Nanobody design against a PaaI family thioesterase

The target was a PaaI family thioesterase from a Rhodocyclaceae bacterium.

Target sequence: MHLIRASMPVIEHGRTEIHVPHWDGVEQQHGFVHGGVVGMIADSAAGYAAMTVVPATASVLTVEYKMNLVAPADGEKLIARGSVLRPGRTLIVTRAEVFAVTDTRETLCALMQQTIMVMHGKAEK

Starting nanobody, numbered sequentially along the chain: QVQLVESGGGLVQPGRSLRLSCAASGYTLSNHITAWYRQAPGKQRELVASILPGGITIYADSVKGRFTISRDNGKNTVYLQMNSLKPEDTAVYYCNVGYGAYWGQGTQVTVSS

Here is the predicted structure of the unmutated complex.
Amino acid sequence: MHLIRASMPVIEHGRTEIHVPHWDGVEQQHGFVHGGVVGMIADSAAGYAAMTVVPATASVLTVEYKMNLVAPADGEKLIARGSVLRPGRTLIVTRAEVFAVTDTRETLCALMQQTIMVMHGKAEK
Amino acid sequence: QVQLVESGGGLVQPGRSLRLSCAASGYTLSNHITAWYRQAPGKQRELVASILPGGITIYADSVKGRFTISRDNGKNTVYLQMNSLKPEDTAVYYCNVGYGAYWGQGTQVTVSS
């Protein structure tokens, strides 16, 4: 059973947003979303943002990242915002910011910066 | 050798349903992001839905509420259940693993009266 159904309402050149609805159905007895979930949506927002700036024949691979969990992921939903900081033919630098949202207030709960390698399609033929 | 094989496409009337399958060999899907993309004639390939290793699913706005991505780890297969199909959903649908690392050959979906 998939208790978290996220959406990606923003896909623009070098920029994405992933929206995760309130997670009451998957929360532990402590009421917090696991840091692993926060990390996965940050990684996905950044990865898909990088995909918007590479050729359709290319793929992307994260070669390093740093994530800071700076506040509890406590709110009605999470928004992960991925952006390309430095486009490039071989290496792309991205950032993802994860916000916990209550009503209209957003609180930053995680920040991730990634170095992404662009894997150009092999011209096998 | 990694292989991804899509199936389940076809011609259907608007409002009907199809279920696409992507079977993998040489690669374990449960440990990686898997996605469905689609490409309509004359358009760029676009993300439709993704499923993360933890089971979180991500949907493009154009399909949320109508499409459901799921994974059967025992069969090493990812599915796309497509309900309430519209002519705008007409495209070749591609299975993808690892942010573009591996692609299937594609399966055609045509929604037409």

All structures and changes in binding described here were predicted by computer, and none was measured experimentally.

1. The first substitution was A to L at position 101, in the binder's CDR3, where alanine had only grazed target S59. Predicted affinity was higher, and this variant became the reference. Leucine made light contact with both S59 and M119 of the target, so its longer nonpolar side chain may have covered a little more surface.

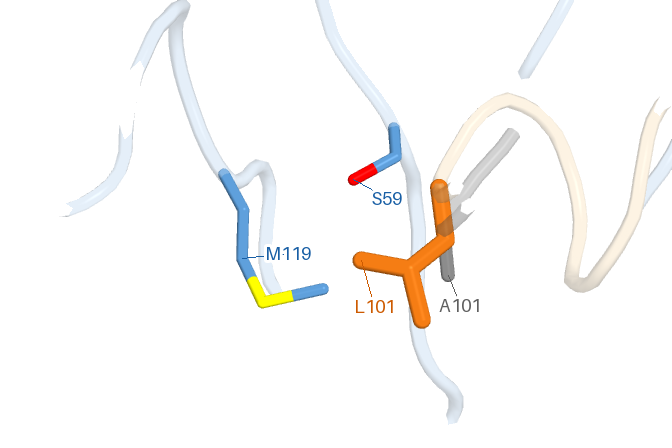
A to L at position 101 beside target S59 and M119, with the old side chain gray, the new one orange and target residues blue. Dashes in these pictures mark polar contacts in a single prediction; only those that persist from model to model count as bonds in the text.

2. In CDR2, S was changed to K at position 50. The serine had hydrogen-bonded to target Y48 and rested against it. The variant was expected to be a much weaker binder and was dropped. No reliable pose emerged, but a long, charged lysine probably fitted poorly in the limited space beside the tyrosine.

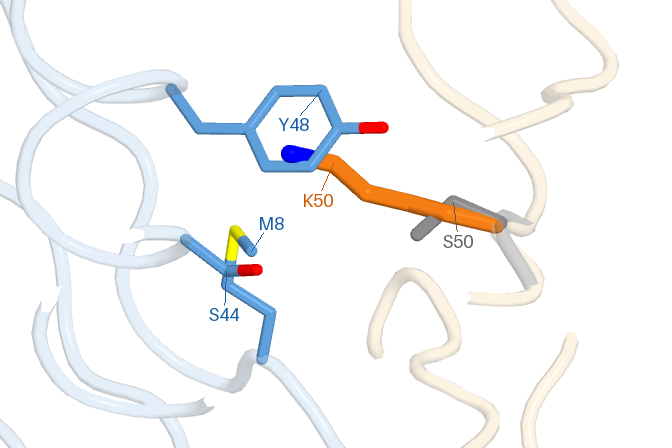
S to K at position 50, overlaid on the earlier pose, with target M8, S44 and Y48.

3. This variant combined G to T at position 55, I to V at position 56 and G to K at position 100. Binder G55 had brushed target L3 and I4, I56 had packed against I4 and M40, and G100 had lightly touched M51, A58 and S59. Predicted affinity was far lower, and the reference stood. The complex could not be modelled with confidence. Crowding at either glycine and reduced packing by valine were both plausible causes.

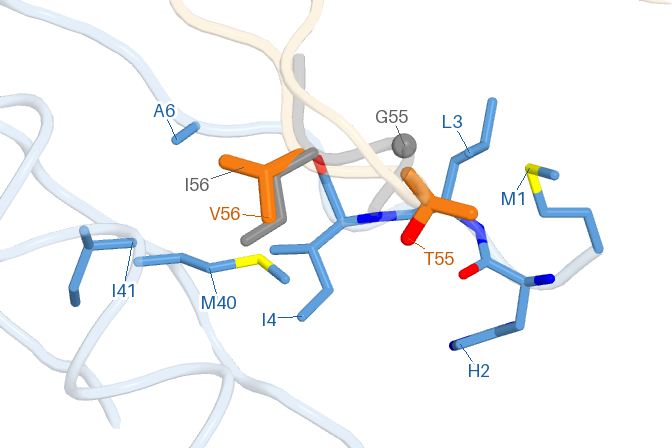
G to T at position 55 and I to V at position 56, overlaid on the earlier pose near target L3, I4 and M40.

4. Next came L to M at position 101, replacing the leucine that skimmed target S59 and M119. A weaker binder was predicted, so leucine stayed. The pose was uncertain, and the old residue's marginal contacts did not explain the loss.

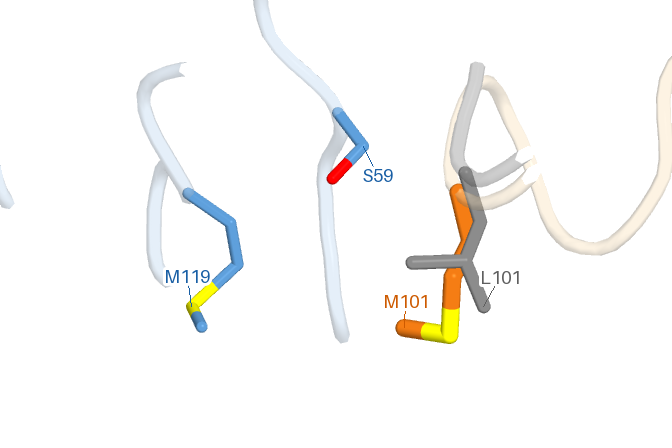
L to M at position 101, with target S59 and M119.

5. S to P at position 50 was paired with L to M at position 101. The serine had packed and hydrogen-bonded against target Y48, while the leucine had grazed S59 and M119. Predicted affinity was much higher, and both substitutions entered the reference. Proline lay against Y48 without a hydrogen bond, methionine just reached S59, and the backbone of binder F67 gained a hydrogen bond to target R5. Since methionine alone had lowered predicted affinity, the gain pointed to proline. Its compact ring probably suited the aromatic surface, and it may also have stiffened CDR2.

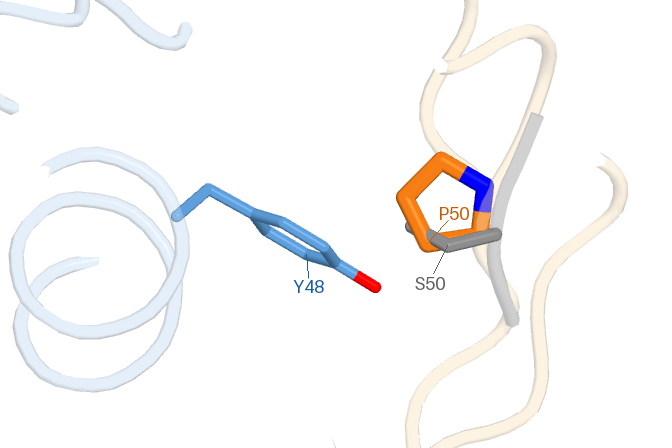
S to P at position 50, with target Y48.

6. The substitutions were S to G at position 30, H to N at position 32 and Y to I at position 59. The first two, in CDR1, replaced residues with no lasting target contact. Binder Y59, in CDR2, had packed and hydrogen-bonded against target R5 while pairing its backbone with A6 and M8. The variant was expected to be a stronger binder and became the reference. I59 kept the backbone pairing but lost the R5 contacts, and G30 and N32 still made no steady contact. Binder F67 also lost its bond to R5, and L52 its packing against target S44. Isoleucine favors strand conformations and may have supported the pairing, although no one substitution could be credited.

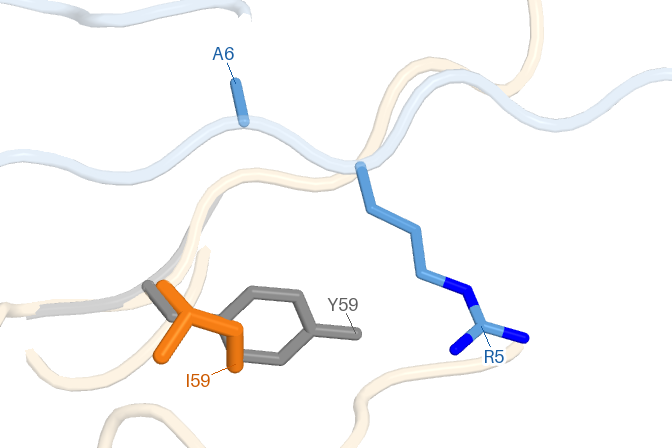
Y to I at position 59, with target R5 and A6.

7. L to T at position 52, I to F at position 58 and G to S at position 100 were made together. Binder L52 had rested on target M40, I58 had nestled among A6, S7, M8 and I18, and G100 had skimmed M51, A58 and S59. Predicted affinity fell sharply, and none was kept. With no dependable pose, the cause remained open. Threonine offered less nonpolar surface to M40, and phenylalanine may have been too large for the space isoleucine filled.

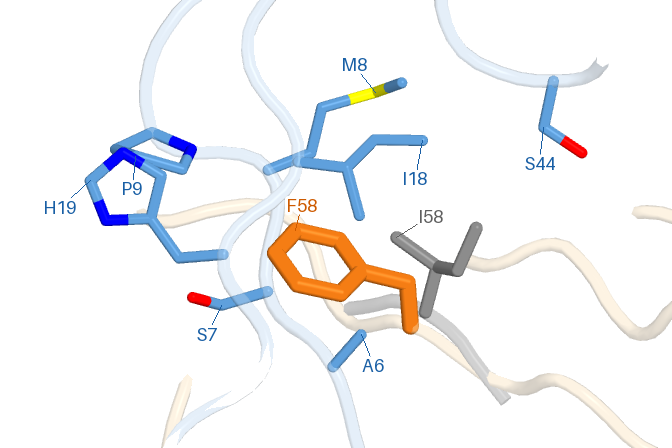
I to F at position 58, overlaid on the earlier pose, with target A6, S7, M8 and I18.

8. At the end of CDR1, A was changed to Q at position 35. Alanine had made only faint contact with target Y48. This variant was expected to bind much more weakly and was set aside. Glutamine both packed against Y48 and hydrogen-bonded to it, so the contacts alone did not explain the result. Burying a larger polar group may have cost more than the new bond returned.

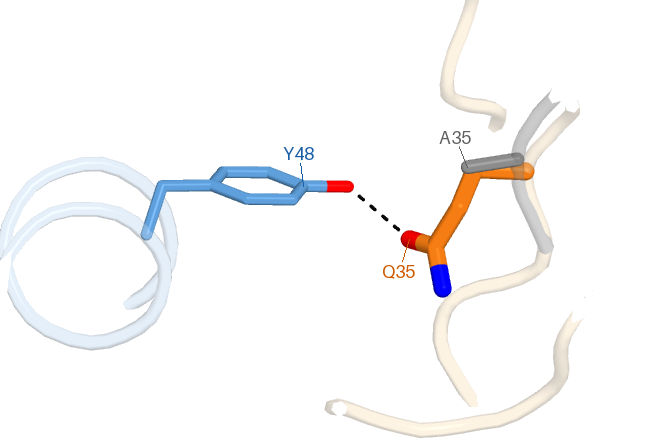
A to Q at position 35, with target Y48.

9. This variant carried G to F at position 55, I to W at position 58 and Y to V at position 99. Binder G55 had grazed target I4, and I58 had packed against A6, S7, M8 and I18. Y99, in CDR3, had lain against target G47, Y48, M51 and V60, with backbone hydrogen bonding to V60. Predicted affinity was far lower, leaving the reference unchanged. No convincing complex was obtained. Added bulk in CDR2, the missing ring in CDR3, or both could have been responsible.

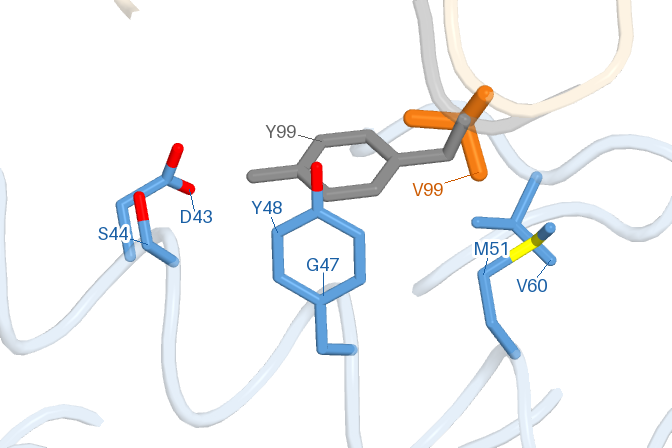
Y to V at position 99, overlaid on the earlier pose, with target G47, Y48, M51 and V60.

10. In CDR2, T became D at position 57. Threonine had paired its backbone with target I4 and A6, and its side chain had hydrogen-bonded to the I4 backbone. Predicted affinity was lower, so threonine was retained. Aspartate preserved the backbone pairing but lost the side-chain bond. That loss, along with aspartate's poorer fit in strands, was a likely reason.

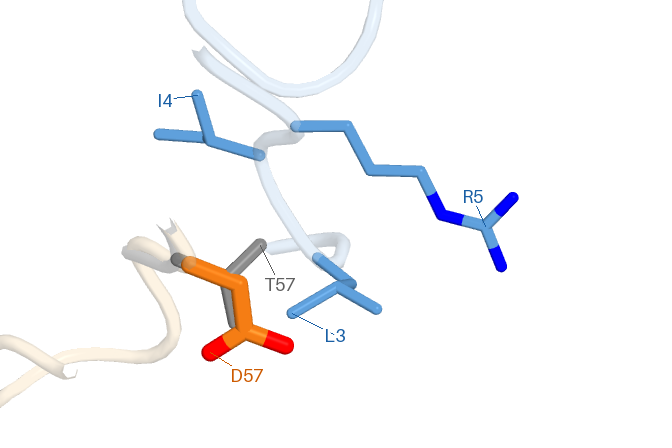
T to D at position 57, with target L3, I4 and R5.

11. Y to F at position 99 removed the hydroxyl from the ring that lay against target G47, Y48, M51 and V60. Predicted affinity was essentially unchanged, and the reference kept tyrosine. Phenylalanine reproduced the packing and the backbone bonding to V60, suggesting that the hydroxyl contributed little.

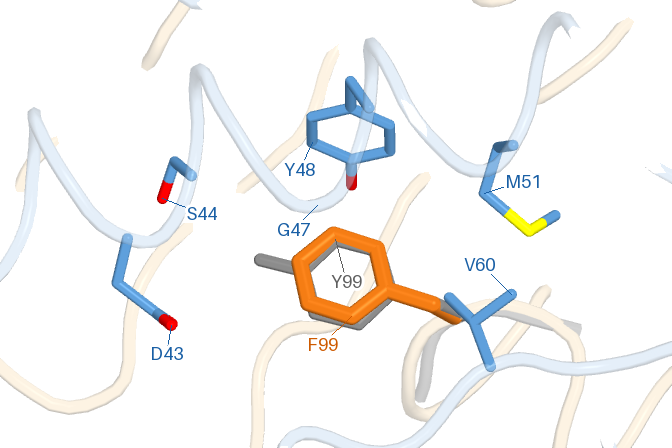
Y to F at position 99, with target G47, Y48, M51 and V60.

12. P to L at position 50 accompanied Y to G at position 99. Both old residues had contacted target Y48, and the tyrosine had also covered G47, M51 and V60. A much weaker binder was predicted, and the pair was discarded. The pose was unreliable. Glycine removed the aromatic side chain entirely, while leucine may have crowded Y48, and their effects could not be separated.

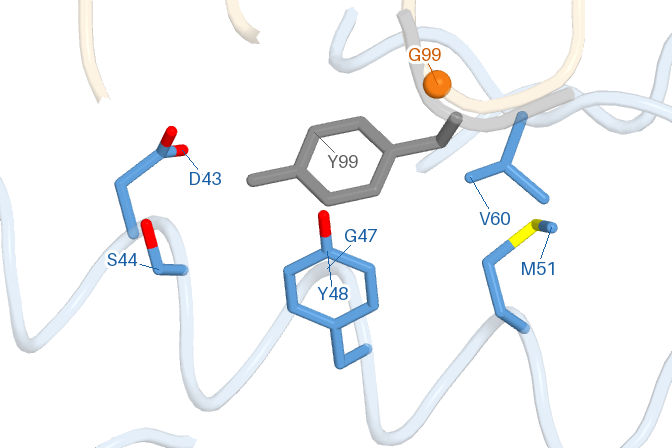
Y to G at position 99, overlaid on the earlier pose, with target G47, Y48, M51 and V60.

13. CDR2 received L to P at position 52, I to F at position 58 and I to T at position 59. Binder L52 had touched target M40, I58 had packed against A6, S7, M8 and I18, and I59 had paired with the A6 and M8 backbone. Predicted affinity dropped steeply, and the reference held. The binder could not be placed with confidence. As in variants 7 and 9, an aromatic residue at position 58 may have been too bulky, though proline could also have distorted the loop.

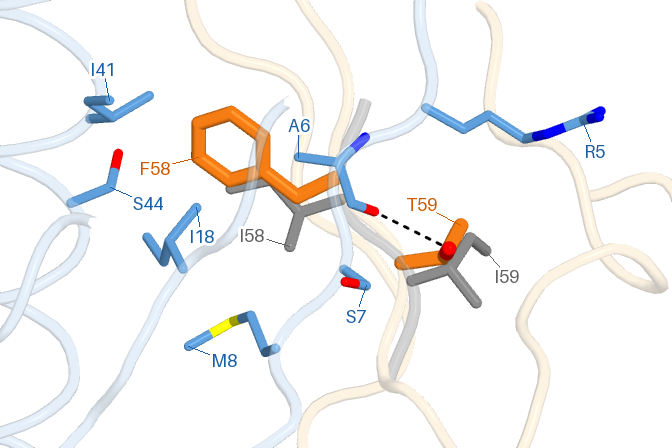
I to F at position 58 and I to T at position 59, with target R5, A6, S7, M8 and I18.

14. In CDR1, I was replaced by F at position 33, where isoleucine had packed against target Y48. The variant was expected to be a far weaker binder and was not kept. It adopted a different pose, with phenylalanine against target I11. The larger ring probably could not fit beside Y48 in the original arrangement.

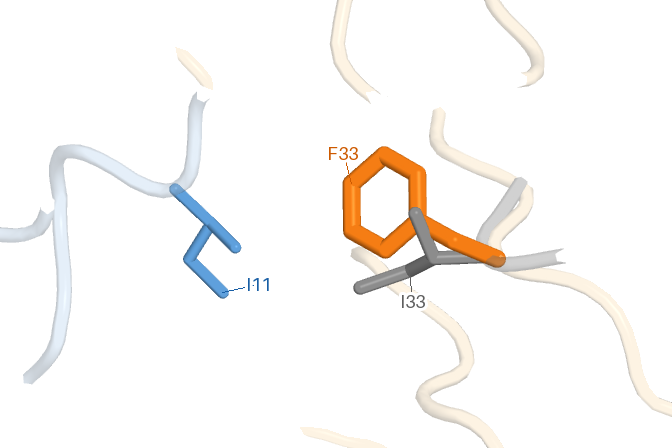
I to F at position 33, with the old binder overlaid on the new pose, beside target I11.

15. Y to P at position 99 replaced the residue that covered target G47, Y48, M51 and V60 and bonded to the V60 backbone. Predicted affinity was much lower, so tyrosine remained. No trustworthy pose resulted. Proline lacks both an aromatic ring and a backbone NH, so it probably compromised the packing and perhaps the pairing with V60.

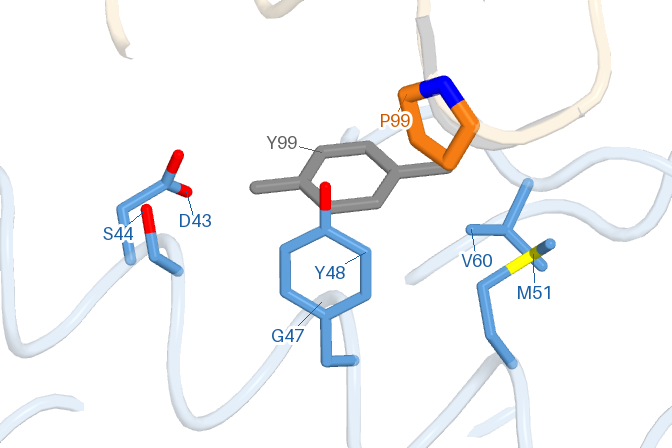
Y to P at position 99, overlaid on the earlier pose, with target G47, Y48, M51 and V60.

16. G to R at position 55 was combined with Y to N at position 99. The glycine had just reached target I4, and the tyrosine had packed against G47, Y48, M51 and V60. The expected result was a much weaker binder, and neither substitution was carried forward. The pose was again uncertain. Small, polar asparagine seemed a poor match for this largely nonpolar patch, but arginine may have contributed too.

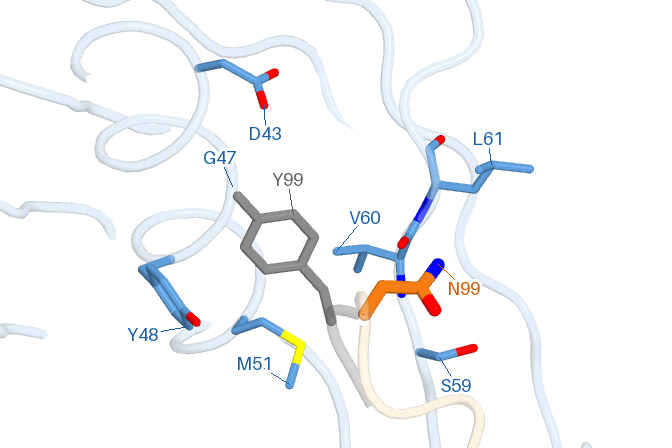
Y to N at position 99, overlaid on the earlier pose, with target G47, Y48, M51 and V60.

17. This variant joined I to L at position 59 with G to R at position 100. Binder I59 had paired with the backbone of target A6 and M8, while G100 had brushed M51, A58 and S59. Predicted affinity was far lower, and the reference stayed. No well-defined complex emerged. Together with variants 3 and 7, this suggested little tolerance for a side chain at position 100, although that position was never changed alone.

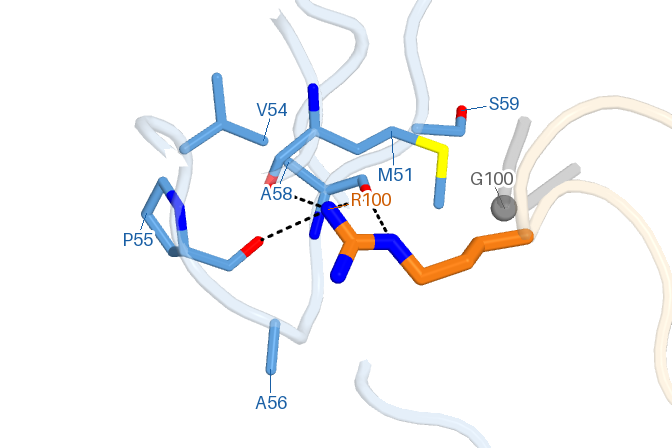
G to R at position 100, with target M51, A58 and S59.

18. P to S at position 50 restored the starting residue in place of the proline resting on target Y48. The variant was expected to be a much weaker binder, and proline was kept. Serine hydrogen-bonded to Y48 but did not pack against it, and binder I58 lost contact with target A6. This isolated proline's contribution and suggested that its packing or rigidity was worth more than the hydrogen bond.

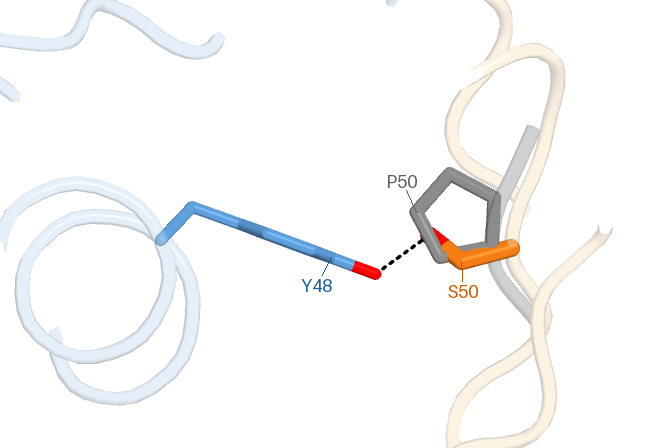
P to S at position 50, with target Y48.

19. The substitutions were T to Q at position 57, I to V at position 58 and I to V at position 59. Binder T57 and I59 had paired with the backbone of target I4, A6 and M8, T57 had added a side-chain bond to I4, and I58 had packed against A6, S7, M8 and I18. Predicted affinity was lower, and the reference was retained. The backbone pairing survived, but Q57 traded the side-chain bond for packing against target L3, and V58 fell short of I18. Elsewhere, binder P50 and L52 gained contact with target M8 and S44, respectively, while I56 lost V37. The lost contacts may have outweighed the new ones.

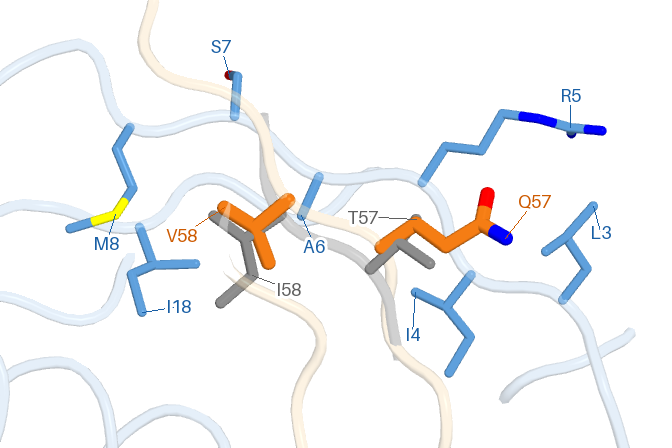
T to Q at position 57 and I to V at position 58, with target L3, I4, A6, M8 and I18.

The best design was variant 6, which differed from the start by G30, N32, P50, I59 and M101. Its interface was modelled with confidence, and its predicted affinity was much higher than that of the starting nanobody.

Final sequence: QVQLVESGGGLVQPGRSLRLSCAASGYTLGNNITAWYRQAPGKQRELVAPILPGGITIIADSVKGRFTISRDNGKNTVYLQMNSLKPEDTAVYYCNVGYGMYWGQGTQVTVSS

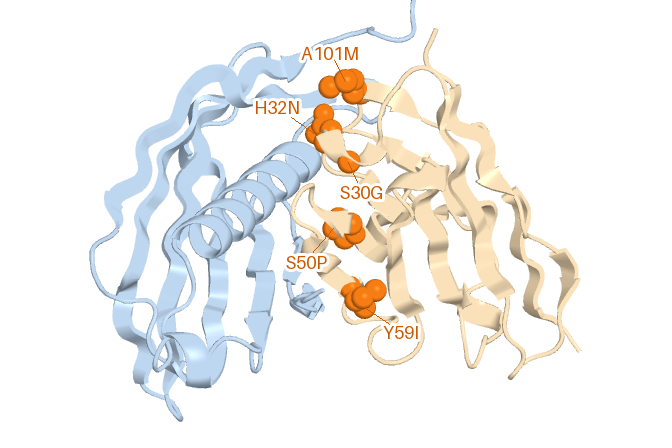
The whole final complex, with the target pale blue, the binder pale orange and side chains that differ from the start as orange spheres.

The predictions favored a binder that paired its backbone with target strands and fitted nonpolar side chains against the helical face. In CDR2, positions 57 and 59 paired with target I4, A6 and M8. Threonine suited position 57, apparently through its extra hydrogen bond, and isoleucine served at 59 without contacting target R5. Aliphatic residues supplied the nearby packing: binder L52 on target M40, I56 on I4, V37 and M40, and I58 on A6 through M8 and I18. At the margins, framework R45, D61 and K64 contacted target A56, P9 and S7, respectively.

Target Y48 was surrounded by binder I33, L47, P50 and Y99. Proline at position 50 was the best-supported gain. Position 99 favored an aromatic ring, either tyrosine or phenylalanine, with a backbone able to bond to target V60.

The predictions argued against larger residues at positions 33, 35 and 50, against aspartate at 57, and against losing the ring at 99. New hydrogen bonds to Y48 did not bring higher predicted affinity. Aromatic residues at position 58 and replacements for binder G55 or G100 also appeared unfavorable, though that evidence came only from combined substitutions.